Q: The target is a bacterial KTSC domain-containing protein: MHLYANSRNSGVISYNIGTDYIVVRFNTGGTYTYSYRKAGIDHVERMKDLAQKGKGLNTYISRFVKDLYD

The starting nanobody, numbered sequentially along its chain, is: QVQLVESGGALVQPGGSLRLSCAASGFTSSISSMRWYRQAPGKEREWVAGIYFARNVISYEDSVKGRFTISRDDARNTVYLQMNSLKPEDTAVYYCAAYTLGPGVYSPLYKYWGQGTQVTVSS

Here is the predicted structure of the unmutated complex.
């Protein structure tokens, strides 16, 4: 797991990037996997970009992929 | 007018090969990805393969890995699905889908479907 750069000001603490998924850990204790199969390649790839930039990931998840975890 | 037109579906024997095409026209927004889905009689439509254009990321559903290959021809705005070692369980209507996105990272994805092309694998 990699520390999310904006973790102090976000609901996201950390993330892990795989080939066809991203794992996101939240400050509420939840850890969720977003895969190509469930969330789709477009959402997963955009989430990888936001995770690596360290900004906007929690908002993106809330808006577009809230229930699309594995 | 946005169009996705699939072609190449046919009746083939088990072990055979087919190449499907999906030609995209009329898109004014950038296409984010193109994907193949299939729907067998009595089943839900399922994802088969996709290509994410920004980084040329390609992914396949597990049951088709090593047998199917997705590719694109940027000059013709077309994606292909090369299907080898076909099995009866590959019988389905194959659909092309395109996803576009508006400006900005928070713009919604818009999904477009083609009409489908029938693939039948039977002896």
């Amino acid at each position: 797991m990699h520390l999310y750069a904006n973790s102090r000001n976000s609901g996201v603490i950390s993330y892990n990037i795989g080939t066809d998924y991203i794992v996101v850990r939240f400050n509420t204790g939840g850890t969720y996997t977003y895969s190509y199969r469930k969330a789709g390649i477009d959402h997963v790839e955009r989430m990888k970009d936001l995770a690596q930039k360290g900004k906007g990931l929690n908002t993106y998840i809330s808006r577009f992929v809230k229930d699309l975890y594995d | 007018q946005v169009q996705l037109v699939e072609s190449g579906g046919a009746l083939v024997q088990p072990g055979g090969s087919l190449r499907l095409s999906c030609a995209a026209s009329g898109f004014t927004s950038s296409i984010s990805s193109m994907r193949w889905y299939r729907q067998a009689p009595g089943k839900e439509r399922e994802w088969v393969a996709g290509i994410y254009f920004a980084r040329n990321v390609i992914s396949y559903e597990d049951s088709v890995k090593g047998r199917f290959t997705i590719s694109r021809d940027d000059a013709r705005n077309t994606v292909y699905l090369q299907m080898n070692s076909l099995k009866p369980e590959d019988t389905a209507v194959y659909y092309c889908a395109a996803y576009t996105l508006g400006p900005g990272v928070y713009s919604p994805l818009y999904k477009y479907w083609g009409q489908g092309t029938q693939v039948t694998v039977s002896s």

All structures and binding effects here are computed predictions, not laboratory measurements.

What does Y106K do in the binder's CDR3?

A: It gives a predicted loss against the starting design, which remains the reference. Y106 rests against the target's helical residues T59, Y60, R63 and F64, whereas the lysine mutant cannot be placed reliably. A charged, flexible chain probably suits this partly aromatic patch poorly.

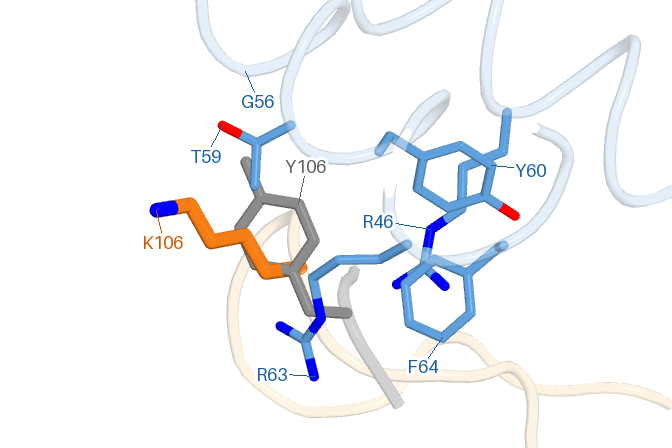
Y106K is shown with the old side chain gray, the new one orange, and target residues including T59, Y60, R63 and F64 blue. The close-ups each come from a single predicted structure, whose polar contacts are dashed; the text counts only contacts that most of the models share.

Q: What about R35V in CDR1?

A: The calculation disfavors it. R35 forms a salt bridge with target D42, which valine cannot make. That may explain the loss, though the mutant's position is uncertain.

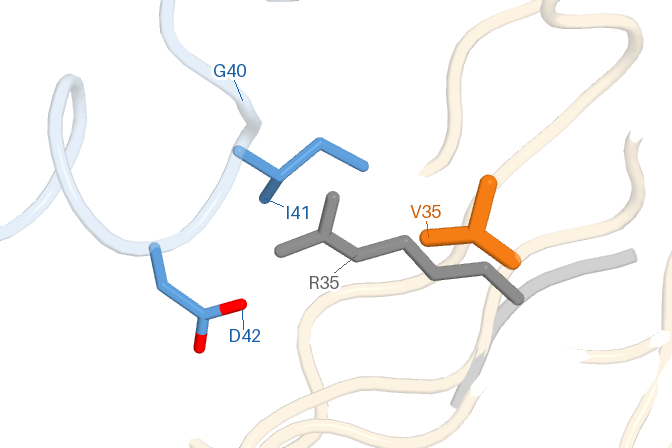
R35V appears beside target G40, I41 and D42.

Q: How do L101F and Y106F fare together in CDR3?

A: They bring a large predicted gain and become the reference. L101 only grazes target R46, while F101 lies against both D42 and R46. F106 keeps target T59 and Y60, exchanging R63 and F64 for G56. A backbone hydrogen bond to target R46 passes from binder S107 to G104, S33 adds one to target D42, and R35 reaches target G40. Fuller packing plausibly helps, but neither edit can take the credit alone.

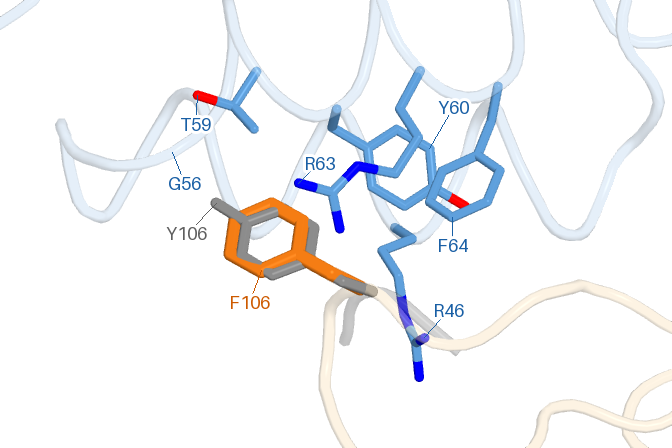
Y106F is shown among target G56, T59, Y60, R63 and F64.

Q: And adding a hydroxyl with F101Y?

A: That mutant comes out behind. Tyrosine keeps the ring's contacts and adds hydrogen bonds to target Y60 and the D42 backbone, but binder G104 loses its bond to target R46. The new bonds may not repay the cost of taking a hydroxyl out of water.

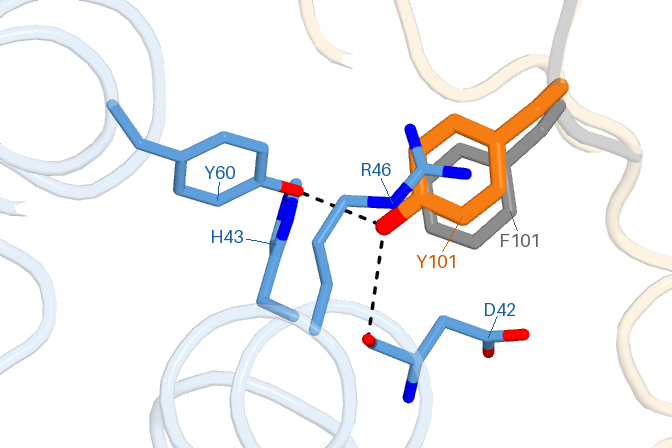
F101Y is drawn with target D42, H43, R46 and Y60.

Q: What happens with S32Y in CDR1 plus R55Y in CDR2?

A: The predicted loss is large. In the reference, S32 hydrogen-bonds to target D42, and R55 forms salt bridges with target E45 and D49. The mutant has no dependable placement. Crowding at 32, lost charge at 55, or both could be responsible.

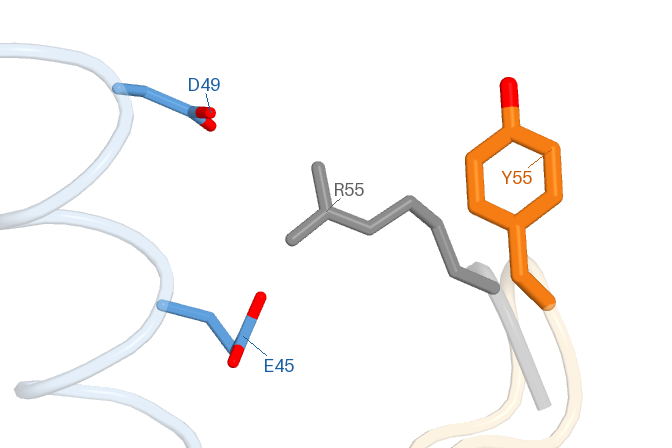
R55Y is overlaid on the reference pose near target E45 and D49.

Q: How about Y52R with V57I, both in CDR2?

A: The calculation strongly disfavors the pair. Y52 sits against target I41, D42 and E45, and V57 against target Y36 and I41. Their replacements may disturb this packing, but the mutant's arrangement is unresolved, and this comparison cannot separate the edits.

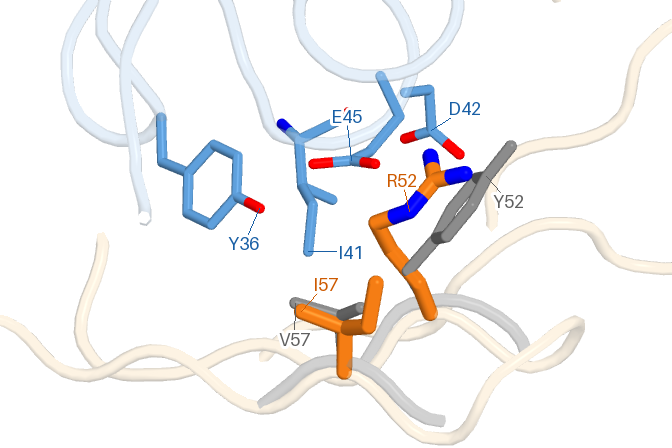
Y52R and V57I are laid onto the reference pose by target Y36, I41, D42 and E45.

Q: What does S33Y do in CDR1?

A: It comes out far behind. S33 holds target D42 through both backbone and side-chain hydrogen bonds. Tyrosine is probably too bulky for such a close approach, although there is no trustworthy mutant complex to confirm it.

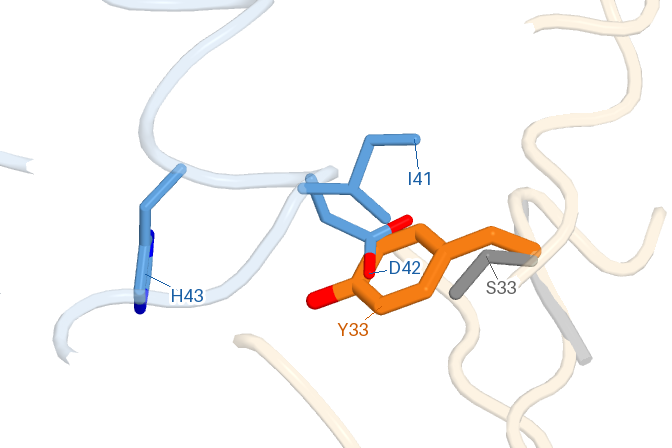
S33Y is superimposed on the reference pose beside target I41, D42 and H43.

Q: And F101M?

A: The result is a predicted loss. Methionine retains target R46 but gives up D42. Elsewhere, binder V57 shifts from target Y36 and I41 to E45, and binder W47 meets Y36. With tyrosine also behind, position 101 seems to prefer a ring without a polar tip.

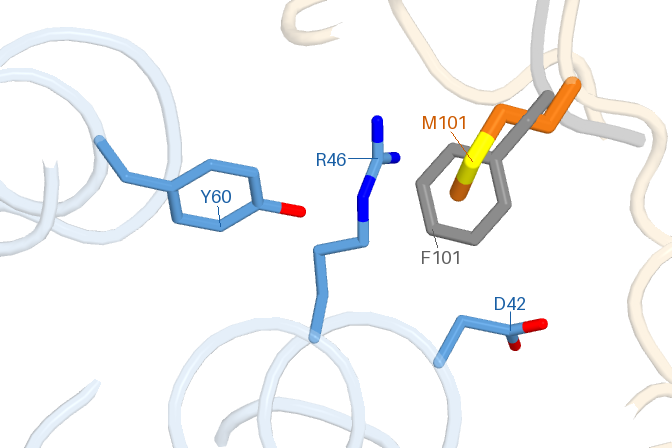
F101M appears with target D42, R46 and Y60.

Q: What about R55K, which keeps the charge?

A: It comes out ahead and joins the reference. Lysine forms salt bridges with target E45 and D49 just as arginine does, so the contacts do not explain the gain.

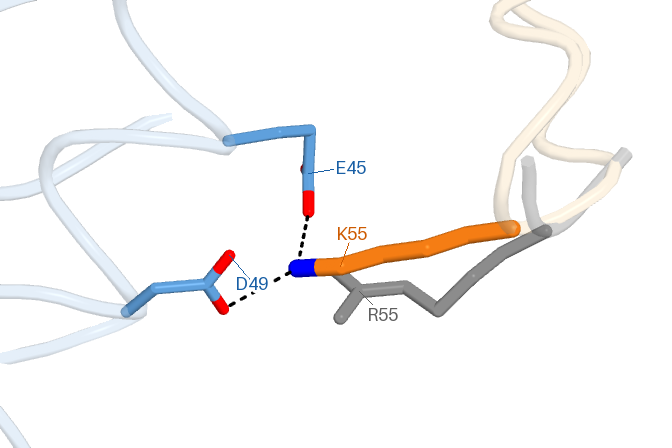
R55K is shown facing target E45 and D49.

Q: How does S33F combined with S59K fare?

A: It is heavily disfavored by the calculation, and the binder sits differently. Position 33 trades its hydrogen bonds to target D42 for contact with E45. Position 59, in CDR2, leaves target Y36 and hydrogen-bonds to the backbone of target I17. Trouble with a ring at 33 would agree with S33Y, but S59K may contribute too.

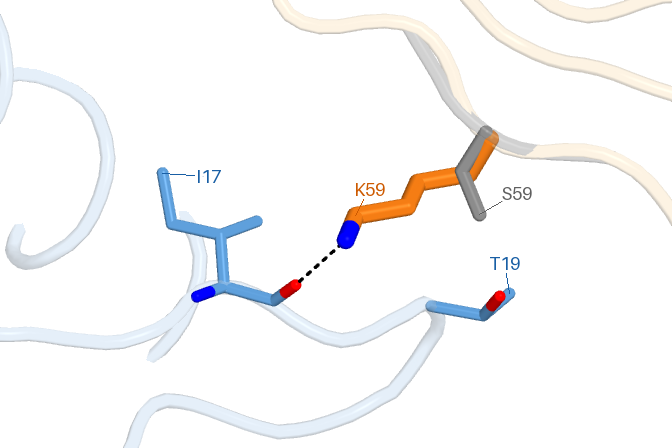
S59K is drawn near target I17 and T19, with the old binder laid onto the new pose.

Q: What does V57I do alone?

A: The prediction is essentially unchanged, so valine stays. Isoleucine keeps target Y36 and I41 and reaches E45, while binder P108 meets target F64, all without evident benefit. This points toward Y52R as the problem in the earlier pair.

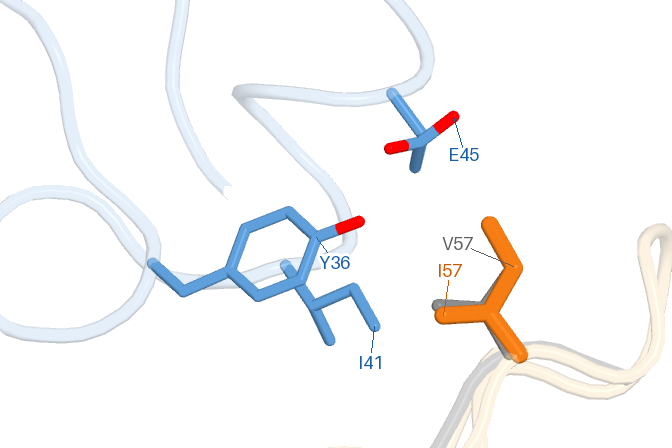
V57I appears beside target Y36, I41 and E45.

Q: And R35N together with V105G in CDR3?

A: They give a predicted loss. N35 merely brushes target I41, giving up the D42 salt bridge and the G40 contact. G105 keeps the backbone bond to target R46 but has no side chain to cover L50. Binder G104 also loses target R46, and V57 loses target I41. Either edit could account for the decline.

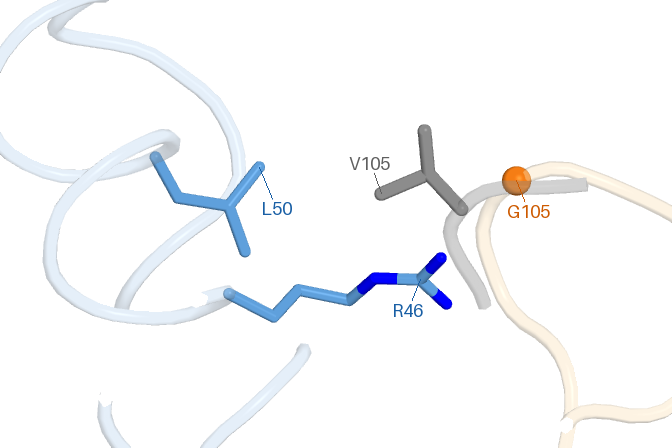
V105G is shown with target R46 and L50.

Q: What about Y52K paired with V57I?

A: This mutant falls far behind, and how it would dock is unclear. Since V57I alone is neutral, the likelier cause is removing the Y52 ring from target I41, D42 and E45.

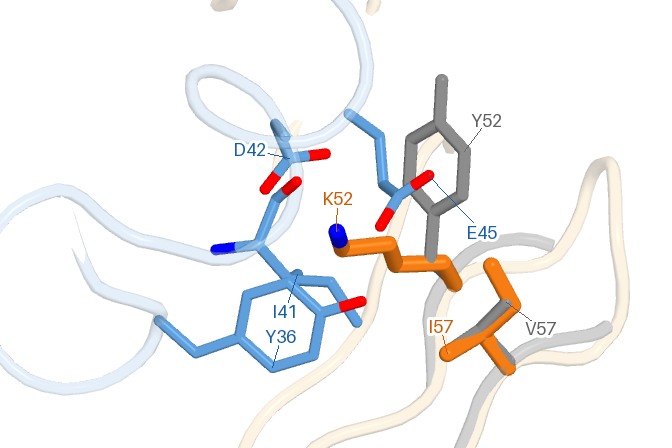
Y52K and V57I are overlaid on the reference pose near target Y36, I41, D42 and E45.

Q: How does S32R fare?

A: It brings a large predicted loss. Serine hydrogen-bonds to target D42, and although arginine could in principle pair with that acid, no convincing complex emerges. The site may need a small side chain more than a complementary charge.

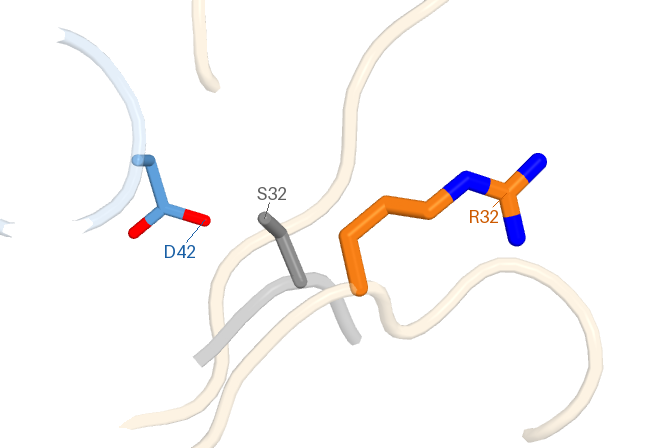
S32R is drawn next to target D42.

Q: What happens with F106L?

A: It comes out about level, and phenylalanine stays. Leucine keeps target T59 and Y60 but loses G56, while binder S107 gains a hydrogen bond to target R46 and P108 touches target F64. Given the loss with lysine, hydrophobic bulk seems to matter here more than aromaticity.

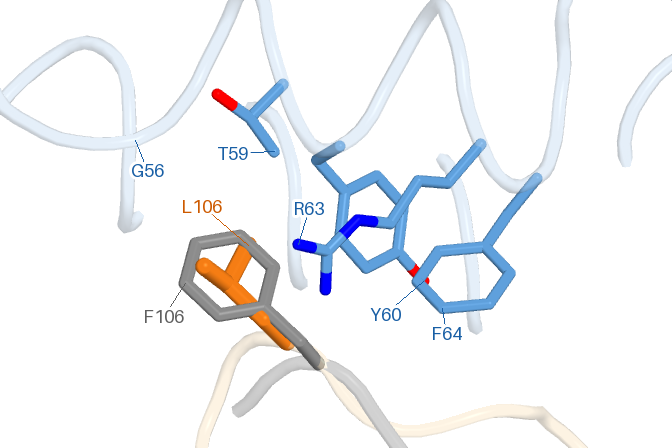
F106L appears among target G56, T59, Y60, R63 and F64.

Q: And the neighboring edit, S107G?

A: The calculation favors it, and it enters the reference. Serine and glycine both only skim target R46 and F64, but binder F106 now also rests on F64. Glycine's flexibility may let the loop settle more closely.

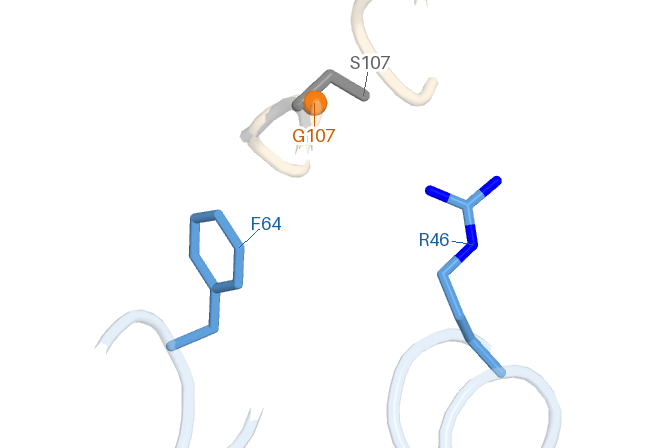
S107G is shown near target R46 and F64.

Q: What does Y52K do by itself?

A: The predicted loss is large, and the binder's placement becomes unreliable. Lysine apparently cannot replace the ring's broad contact with target I41, D42 and E45, even though the latter two are acidic.

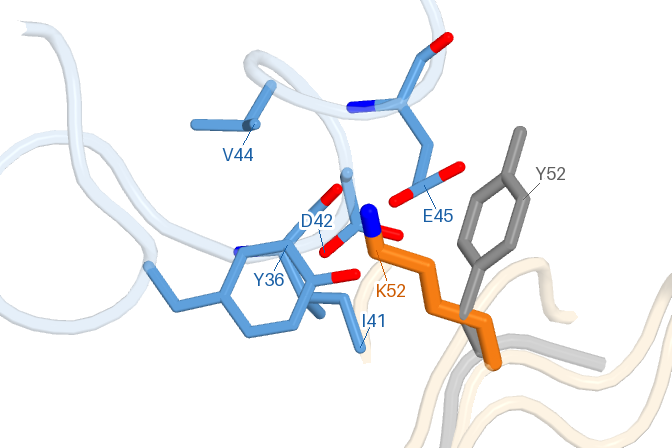
Y52K is laid onto the reference pose beside target Y36, I41, D42, V44 and E45.

Q: Which design ranks highest overall?

A: The one carrying R55K, L101F, Y106F and S107G, which comes out far ahead of the start and has a confidently predicted interface: QVQLVESGGALVQPGGSLRLSCAASGFTSSISSMRWYRQAPGKEREWVAGIYFAKNVISYEDSVKGRFTISRDDARNTVYLQMNSLKPEDTAVYYCAAYTFGPGVFGPLYKYWGQGTQVTVSS

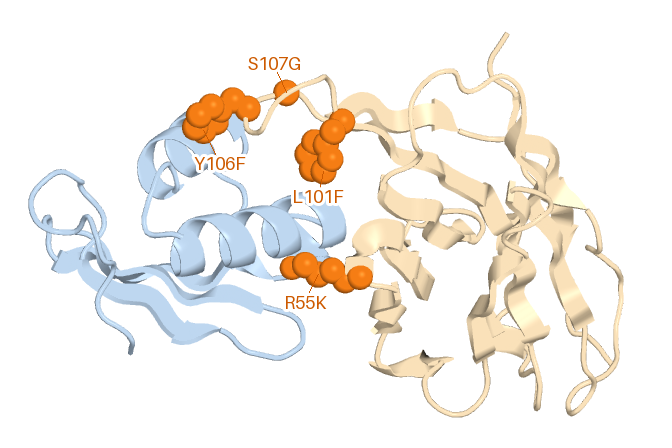
The whole final complex shows the target pale blue, the binder pale orange, and side chains differing from the start as orange spheres.

Q: What does this target want from a binder?

A: The predictions favor surrounding target D42 with small hydrogen-bonding residues at binder positions 32 and 33, a salt-bridging arginine at 35, tyrosine at 52 and phenylalanine at 101. Target E45 and D49 pair with a positive charge at 55, where lysine ranks above arginine, and either valine or isoleucine at 57 covers target Y36 and I41.

In CDR3, they favor backbone bonds from 104 and 105 to target R46, phenylalanine or leucine at 106 against target T59 and Y60, and glycine at 107.

They argue against bulky residues at 32 or 33, removing the arginine at 35, a positive charge at 52 or 106, and tyrosine or methionine in place of F101. An extra hydrogen bond or opposite charge does not by itself improve predicted binding, and fit appears to matter as much.